# Mutating a helical minibinder against a deazaflavin-dependent oxidoreductase

The target is a nitroreductase family deazaflavin-dependent oxidoreductase from an Acidimicrobiia bacterium: MPFPRWLAKVNKRFTNRYLLELADQPPFAALHHRGRNSGEIYRIPLNAFPCDGGFVFALTYGSHSDWVQNVLAAGGAELEYDGQRLVLTDPHLVSRDQVQRCLPATTVVPLGLLRVREFLTMRRL

The starting binder has 67 residues: EEERREYYREVFEEMKKIFKKYVKSERLKREFDDMIEEFEEVAGNEDLFEEFFQLIILFFIAVLARQ

Backbone model:
């Protein structure tokens, strides 16, 4: 699981507190992705937004991040979302305009502030 | 360096304004303030900076999406 390296310098209780506030509630989710070089499974926290029977993900660091490249190479991933474990497939990089309708209205200004321009969609199996 | 720190301070101030506008929970507002304070403690460590910023963004967007 790719937790921040600052975990060793921050009280574990503090980190668990933040994760507890997010865990098991949409849009907070955890993605399990296979390393394209290692073959190992990694687990990362992210926000997942329902879209057209699947999900859309805001790419805060763009499409070149390791987890995005791993998902593209594998053709999918598994998602822990709302107490369920889901298999996702058919990953596509998309622009904000293509998925704007799927994003909660309260996230529009925040995502603009953070200059998020790339998104990933995946279909639920 | 000082320009970078001022940039992040400005971003955090805007995030706090948005948070206060949409989020009623005083507990969540305090937790967000606590996350930002802890970020300031690690801001000098380049290895930790980006990862902690990601956690703050994750929390920020998730809470706002629930409103």
């Amino acid at each position: 699981m790719p937790f921040p390296r600052w975990l060793a310098k921050v009280n574990k209780r503090f980190t668990n507190r933040y994760l507890l506030e997010l865990a098991d509630q949409p849009p907070f989710a955890a993605l399990h992705h296979r390393g394209r070089n290692s073959g190992e499974i990694y687990r990362i926290p992210l926000n997942a937004f329902p879209c057209d029977g699947g999900f859309v993900f805001a790419l805060t660091y763009g499409s070149h991040s390791d987890w995005v490249q791993n998902v593209l190479a594998a053709g999918g991933a598994e998602l822990e979302y709302d107490g369920q474990r889901l298999v996702l497939t058919d990953p596509h990089l998309v622009s904000r305009d293509q998925v704007q309708r799927c994003l909660p209205a309260t996230t529009v200004v925040p995502l603009g502030l953070l200059r998020v321009r790339e998104f990933l969609t995946m279909r639920r199996l | 360096e000082e320009e970078r720190r001022e940039y992040y301070r400005e971003v955090f101030e805007e995030m706090k304004k948005i948070f206060k506008k949409y989020v009623k929970s005083e507990r969540l507002k305090r937790e967000f303030d606590d996350m930002i304070e802890e970020f300031e403690e690690v801001a000098g460590n380049e290895d930790l900076f980006e990862e902690f910023f990601q956690l703050i963004i994750l929390f920020f967007i998730a809470v706002l999406a629930r409103q």

The binder's third helix makes most of the starting contacts. Its L58 lies against target L22, F28 and strand residues P45 to N47, while its I57, F60 and I61 meet a greasy helical patch formed by target P110, L111 and L114. One end of the third helix reaches target Y61, and the other reaches T106 and the loop around P27.

All structures and binding outcomes here are computed rather than measured. Each trial mutates the incumbent, the best design so far, and is compared with it. Mutations always refer to the binder.

## Trial 1: I61W

Binder I61, in the third helix, nestles against target P110, L111 and L114. Under I61W, predicted affinity moves downward. The mutant has no reliable pose, so its contacts cannot be read, but tryptophan is plausibly too large for this spot.

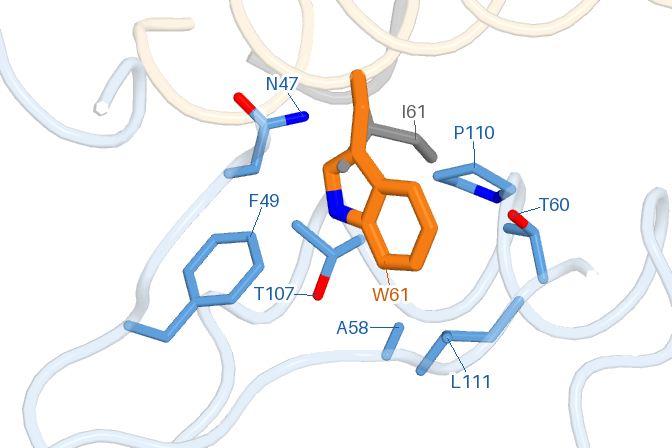
I61W beside target T107, P110 and L111, with the old side chain gray, the new one orange and target residues blue. Dashes in these pictures mark polar contacts in a single prediction; the description keeps to bonds found in a majority of the models.

## Trial 2: L58F

Binder L58 touches target L22, F28, P45, L46 and N47, with a backbone hydrogen bond to N47. Taken on its own, L58F appears to disfavor binding in the prediction. Phenylalanine keeps F28, P45 and L46 but loses L22 and N47. A rigid ring probably fits here less well than a branched aliphatic chain.

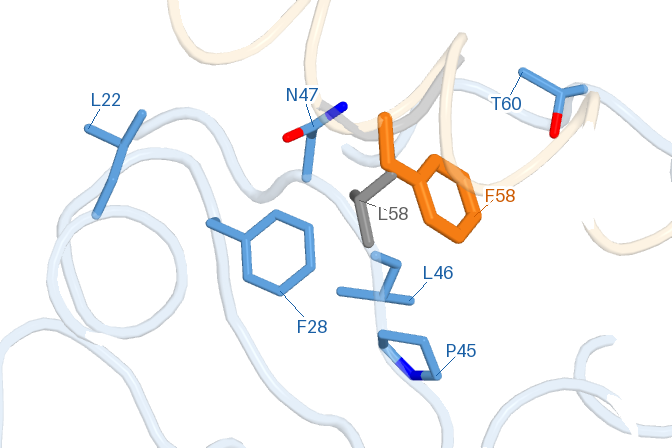
L58F among target F28, P45, L46 and N47.

## Trial 3: L55N

Binder L55, in the third helix, has no lasting contact with the target. Introduced into the incumbent, L55N produces a predicted gain in binding. Asparagine rests against target T15 and hydrogen-bonds to it, so the likely benefit is an amide that pairs with a polar neighbor where leucine could not. L55N is carried forward.

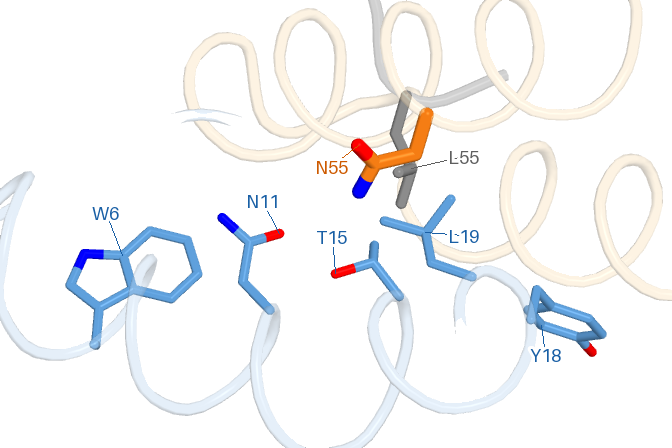
L55N near target T15, Y18 and L19.

## Trial 4: I57S

Binder I57 leans on target L114. Under I57S, modelled affinity falls. Serine still reaches L114, and other binder residues close in on it, but contacts with target P110, T106 and Y61 are lost elsewhere. A small hydroxyl side chain is probably a poor cover for leucine.

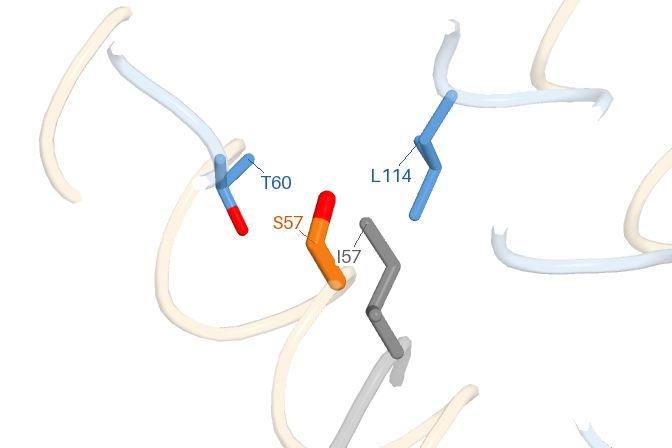
I57S with target T60 and L114.

## Trial 5: L64V

Binder L64 touches target P110 and has a backbone hydrogen bond with T106. By itself, L64V is predicted to be binding-neutral. Valine gives up P110 but keeps the hydrogen bond, suggesting that leucine's extra reach matters little. The incumbent stays.

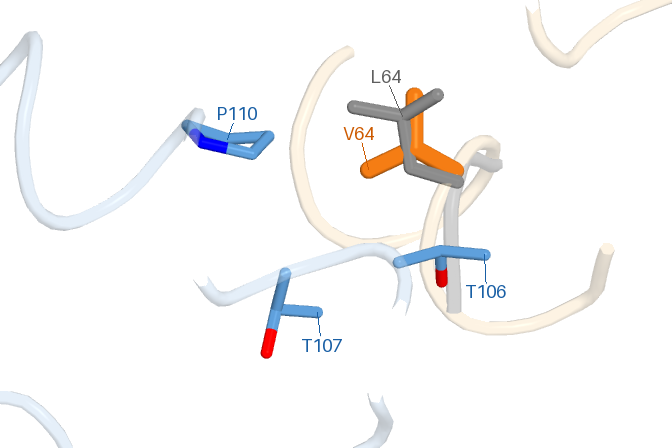
L64V beside target T106, T107 and P110.

## Trial 6: E14G and L58S

Binder E14, in the first helix, touches target L113, while binder L58 meets P45, L46 and N47. Together the mutations produce a large loss in predicted binding, and no trustworthy pose emerges. Serine would strip hydrophobic surface from the middle of the interface and glycine could loosen the first helix, but their effects cannot be separated.

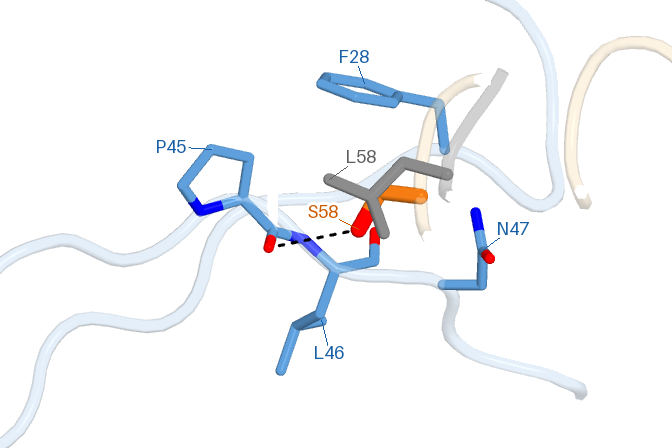
L58S with target F28, P45, L46 and N47.

## Trial 7: A62F

Binder A62, in the third helix, sits against target L22 and P27. Under A62F, computed affinity drops. The ring adds contacts with target Q25 and F28, while binder R66 loses its hydrogen bond to the target's L22 backbone. So much bulk may disturb how the helix end settles, despite touching more of the target.

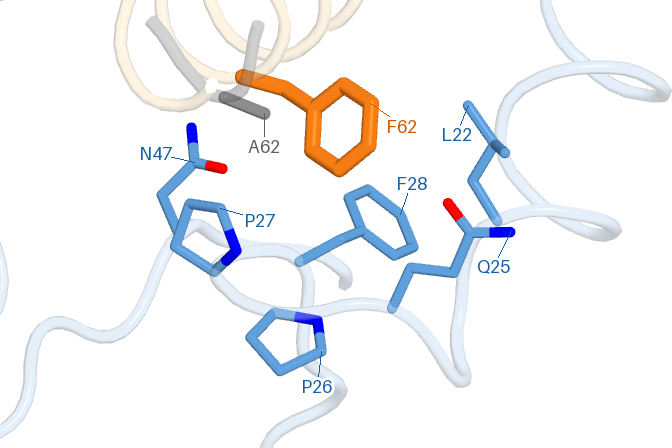
A62F among target L22, Q25, P27 and F28.

## Trial 8: V63A

Binder V63 only grazes target L22. Taken alone, V63A appears to disfavor predicted binding strongly. Alanine has no persistent target contact, and binder Y22, E38 and A62 lose their contacts with target T106, F14 and L22, respectively. So light a contact hardly explains the size of the loss. Valine may instead support the binder's own helix packing.

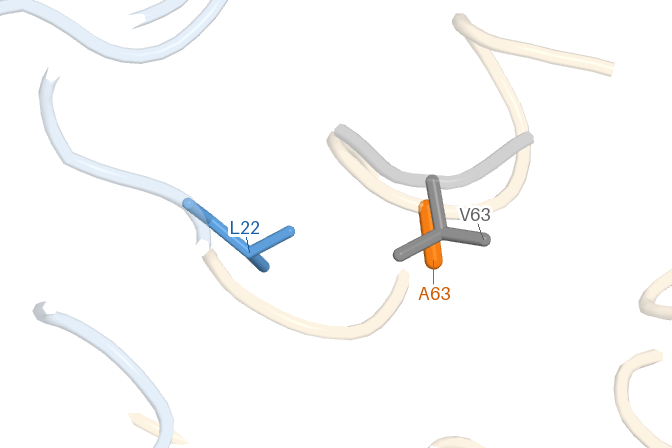
V63A near target L22.

## Trial 9: Q67E

Binder Q67, the last residue, brushes target T106. In the incumbent, Q67E produces a predicted loss in binding. Glutamate brushes T106 too, although binder Y22 loses its contact there. An extra negative charge at the helix's C-terminal end may be unfavorable, but the contacts give no clear explanation.

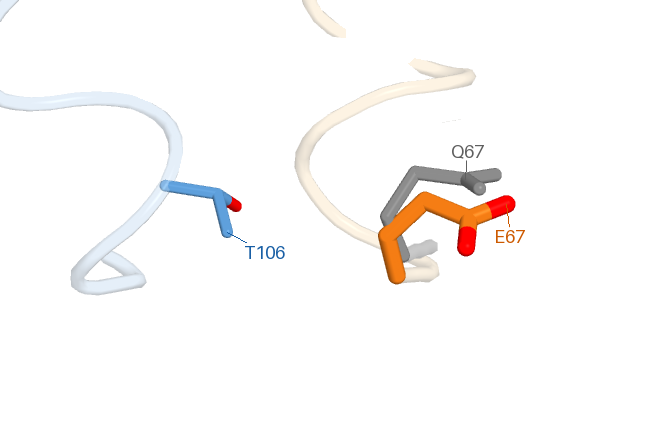
Q67E beside target T106.

## Trial 10: I18T, L58H and V63A

Binder I18, in the first helix, touches target P110. Binder L58 meets target P45, L46 and N47, and binder V63 skims L22. Under these mutations, predicted affinity moves sharply downward.

Threonine only grazes target V109, histidine loses P45, and binder N55 loses its hydrogen bond to T15. Making greasy positions polar may hurt, but V63A causes a large predicted loss by itself, so the other mutations cannot be judged.

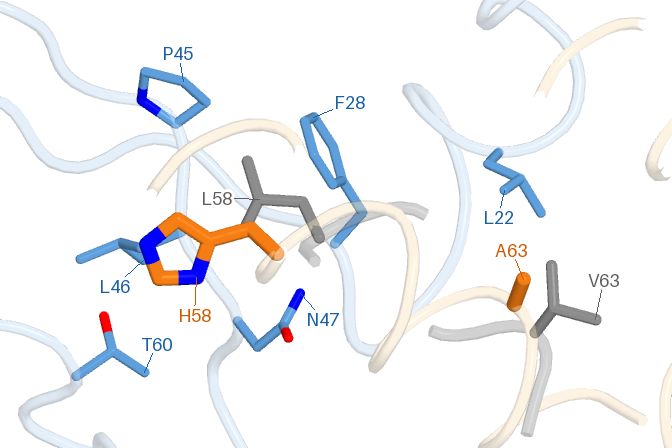
L58H and V63A with target L22, F28, P45, L46 and N47.

## Trial 11: D47Q

Binder D47, in the loop before the third helix, touches target F3. On its own, D47Q appears binding-neutral in the model, and the incumbent stays. Glutamine makes no lasting contact, so the F3 contact seems dispensable. The hydrogen bond from binder N55 to target T15 also disappears, a warning against crediting that bond alone for the gain from L55N.

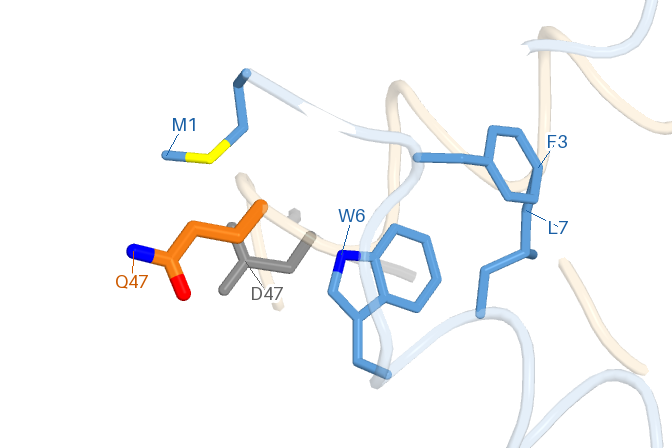
D47Q near target F3, W6 and L7.

## Trial 12: A62L

Binder A62 lies against target L22 and P27. Introducing A62L produces no net change in predicted binding, and it is not kept. Leucine retains those contacts and adds target F28. The site seems to accommodate a flexible side chain more easily than phenylalanine, without rewarding the extra size.

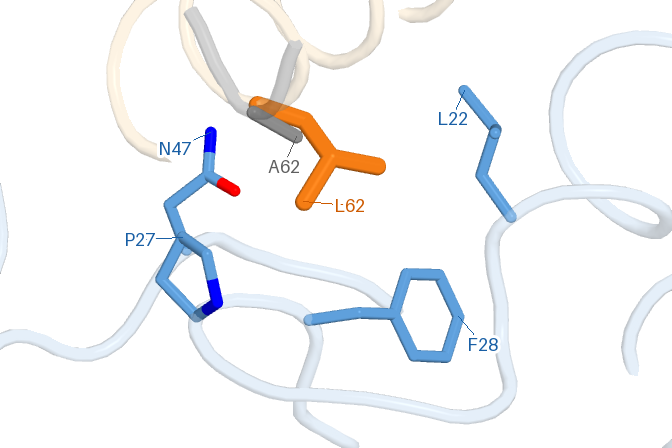
A62L among target L22, P27 and F28.

## Trial 13: I18L, E31I and E50D

Binder I18 touches target P110. Binder E31, in the second helix, sits against the like-charged target E21, and binder E50 contacts target Y61, including through a backbone hydrogen bond. Under these mutations, expected affinity declines.

Isoleucine 31 removes the charge repulsion and meets target Y18, but leucine 18 leaves the target and aspartate 50 loses the hydrogen bond. Binder I61 also loses target L114. These losses may outweigh the relief, though no mutation is isolated.

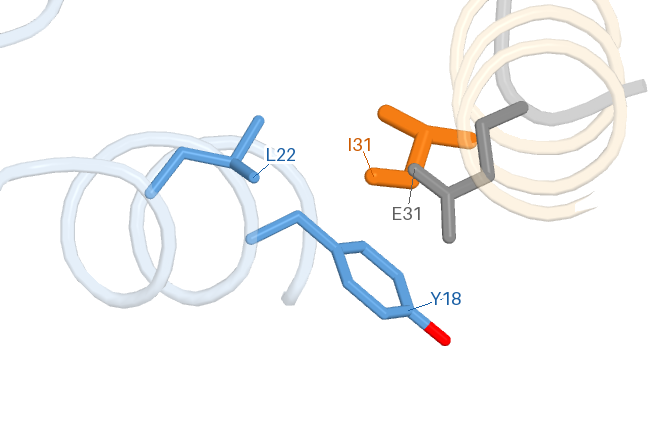
E31I near target Y18 and L22, with the old binder laid onto the new pose.

## Trial 14: Q54N and A62G

Binder Q54, in the third helix, rests on target Y61, and binder A62 on L22 and P27. Taken together, Q54N and A62G are predicted to favor binding.

Asparagine keeps Y61, and glycine lightly touches target P27, F28 and N47. Binder F60, I61 and A65 gain contacts with target L114, P110 and F49, respectively, while some first-helix contacts go. Smaller side chains may let the third helix sit closer, although neither mutation can take the credit alone. Both are carried forward.

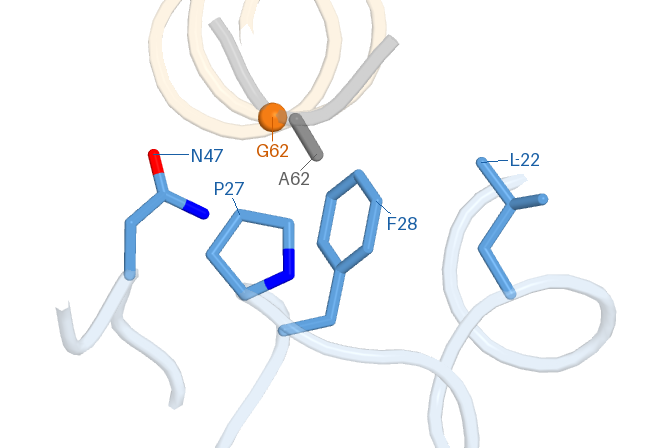
A62G with target L22, P27, F28 and N47.

## Trial 15: F52A

Binder F52, in the third helix, touches target V10. In the new incumbent, F52A leaves predicted binding about the same, and it is not kept. Alanine makes no regular contact, while binder N55 gains one with target N16. The ring seems to contribute little overall.

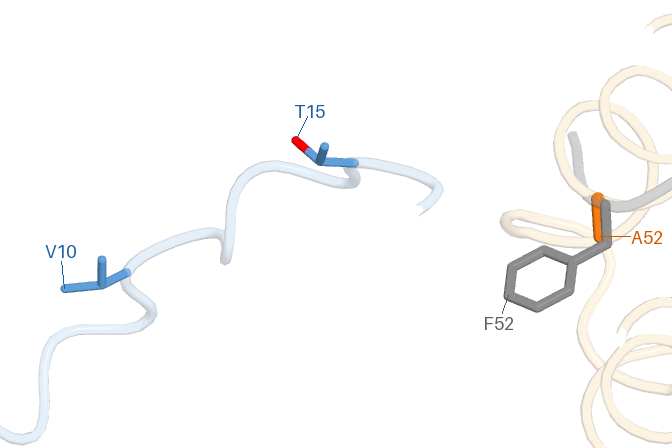
F52A near target V10 and T15.

## Trial 16: Y7E, E50D and R66M

Binder Y7, in the first helix, has no stable target contact, and binder E50 grazes target Y61. Binder R66 lies along target Q25 and P27, hydrogen-bonding to Q25 and the P26 backbone. Under these mutations, predicted affinity holds roughly level, so the incumbent stays.

Glutamate 7 remains out of contact, and aspartate 50 makes a backbone hydrogen bond with Y61. Methionine trades arginine's hydrogen bonds for nonpolar contact with P27 and F28. Either each change is tolerated or their effects cancel.

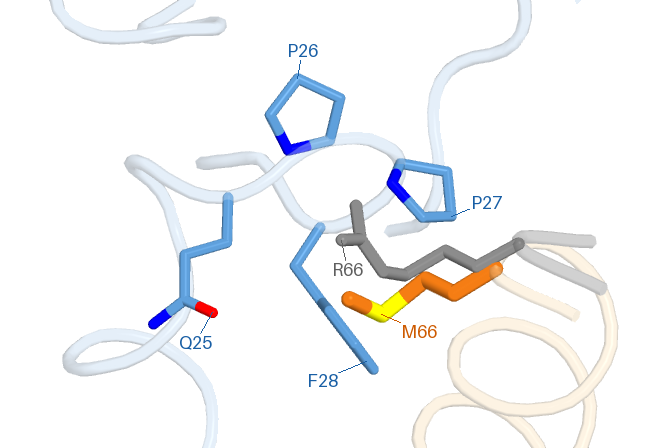
R66M beside target Q25, P26, P27 and F28.

## Trial 17: N45H, N54R and F60L

Binder N45, in a loop, touches target W6. Binder N54 meets target Y61, and binder F60 covers P110 and L114. As a set, the mutations appear to disfavor binding in the prediction.

Histidine keeps W6, and arginine keeps Y61 while adding a hydrogen bond to the target's P45 backbone. Leucine 60, however, loses touch with the target, and binder I61 loses L114. Uncovering that greasy patch is a plausible cause, though F60L is not tested alone.

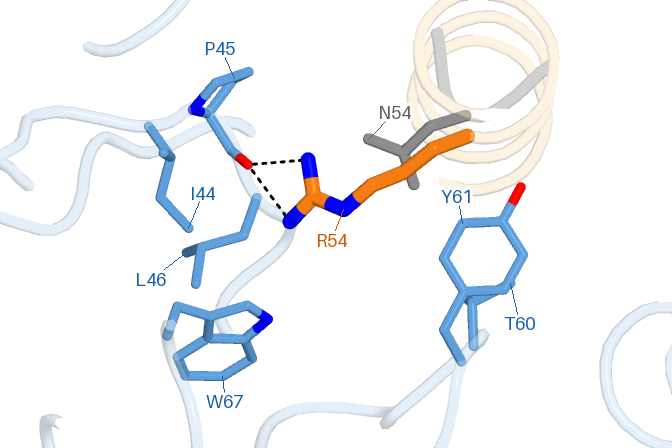
N54R among target P45, L46, T60 and Y61.

## Trial 18: V11K, F52V and L58I

Binder V11, in the first helix, has no sustained target contact. Binder F52 touches target V10, and binder L58 touches P45 and L46. Introduced into the incumbent, these mutations produce a predicted gain in binding, and all are kept.

Lysine hydrogen-bonds to the backbone of target L113, despite lying near the like-charged R115, and valine just brushes T15. Isoleucine keeps P45 and L46, adds L19 and F28, and makes a backbone hydrogen bond with N47. A fuller fit at position 58 and the lysine's bond are both plausible contributors.

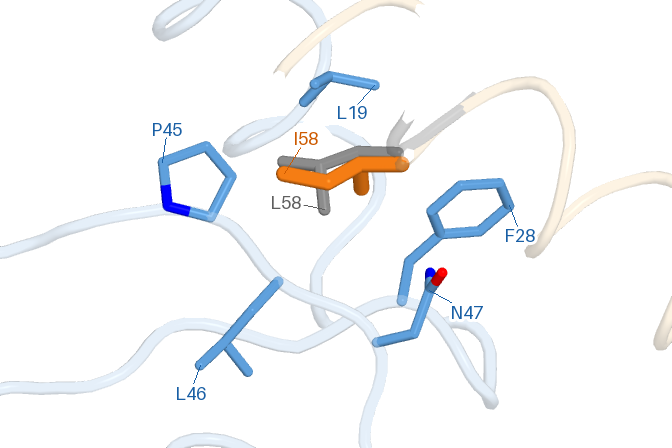
L58I among target L19, F28, P45, L46 and N47.

## The final design

The overall best design carries V11K, F52V, Q54N, L55N, L58I and A62G: EEERREYYREKFEEMKKIFKKYVKSERLKREFDDMIEEFEEVAGNEDLFEEVFNNIIIFFIGVLARQ

It is predicted to bind far better than the starting design, with a confidently modelled interface.

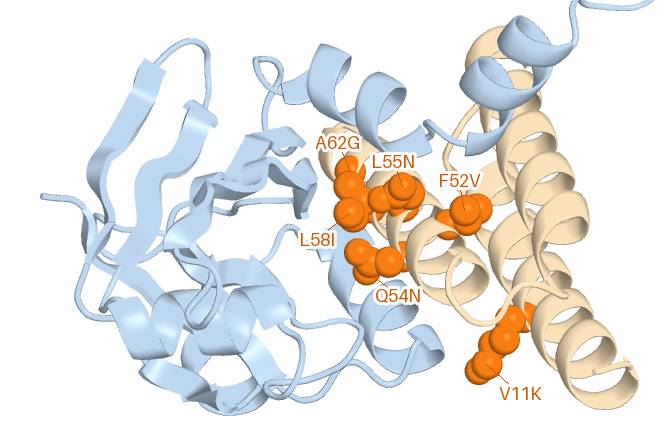
The final complex, with the target pale blue, the binder pale orange and side chains that differ from the start as orange spheres.

## What this target wants from a binder

The predictions favor an interface carried by hydrophobic side chains on the binder's third helix. Position 58 suits a branched aliphatic residue, isoleucine in the best design, against target L19, F28, P45 and L46. Binder I57, F60 and I61 cover the target's P110 to L114 patch, and binder F59 meets Y18 and L19. Valine is favored over alanine at binder position 63, despite its minimal target contact.

Around this core, the predictions favor asparagine at binder position 55, which hydrogen-bonds to target T15 and N16. Asparagine at 54, bonding to target T60, glycine at 62 and lysine at 11 also belong to the best design, though each is supported only in combination. Binder positions 47, 52 and 64 tolerate the substitutions tried.

The predictions disfavor aromatic rings at binder positions 58 and 62, tryptophan at 61, serine at 57 and glutamate at 67. Polar residues at 58 and leucine at 60 are also suspect, although they appear only alongside other mutations.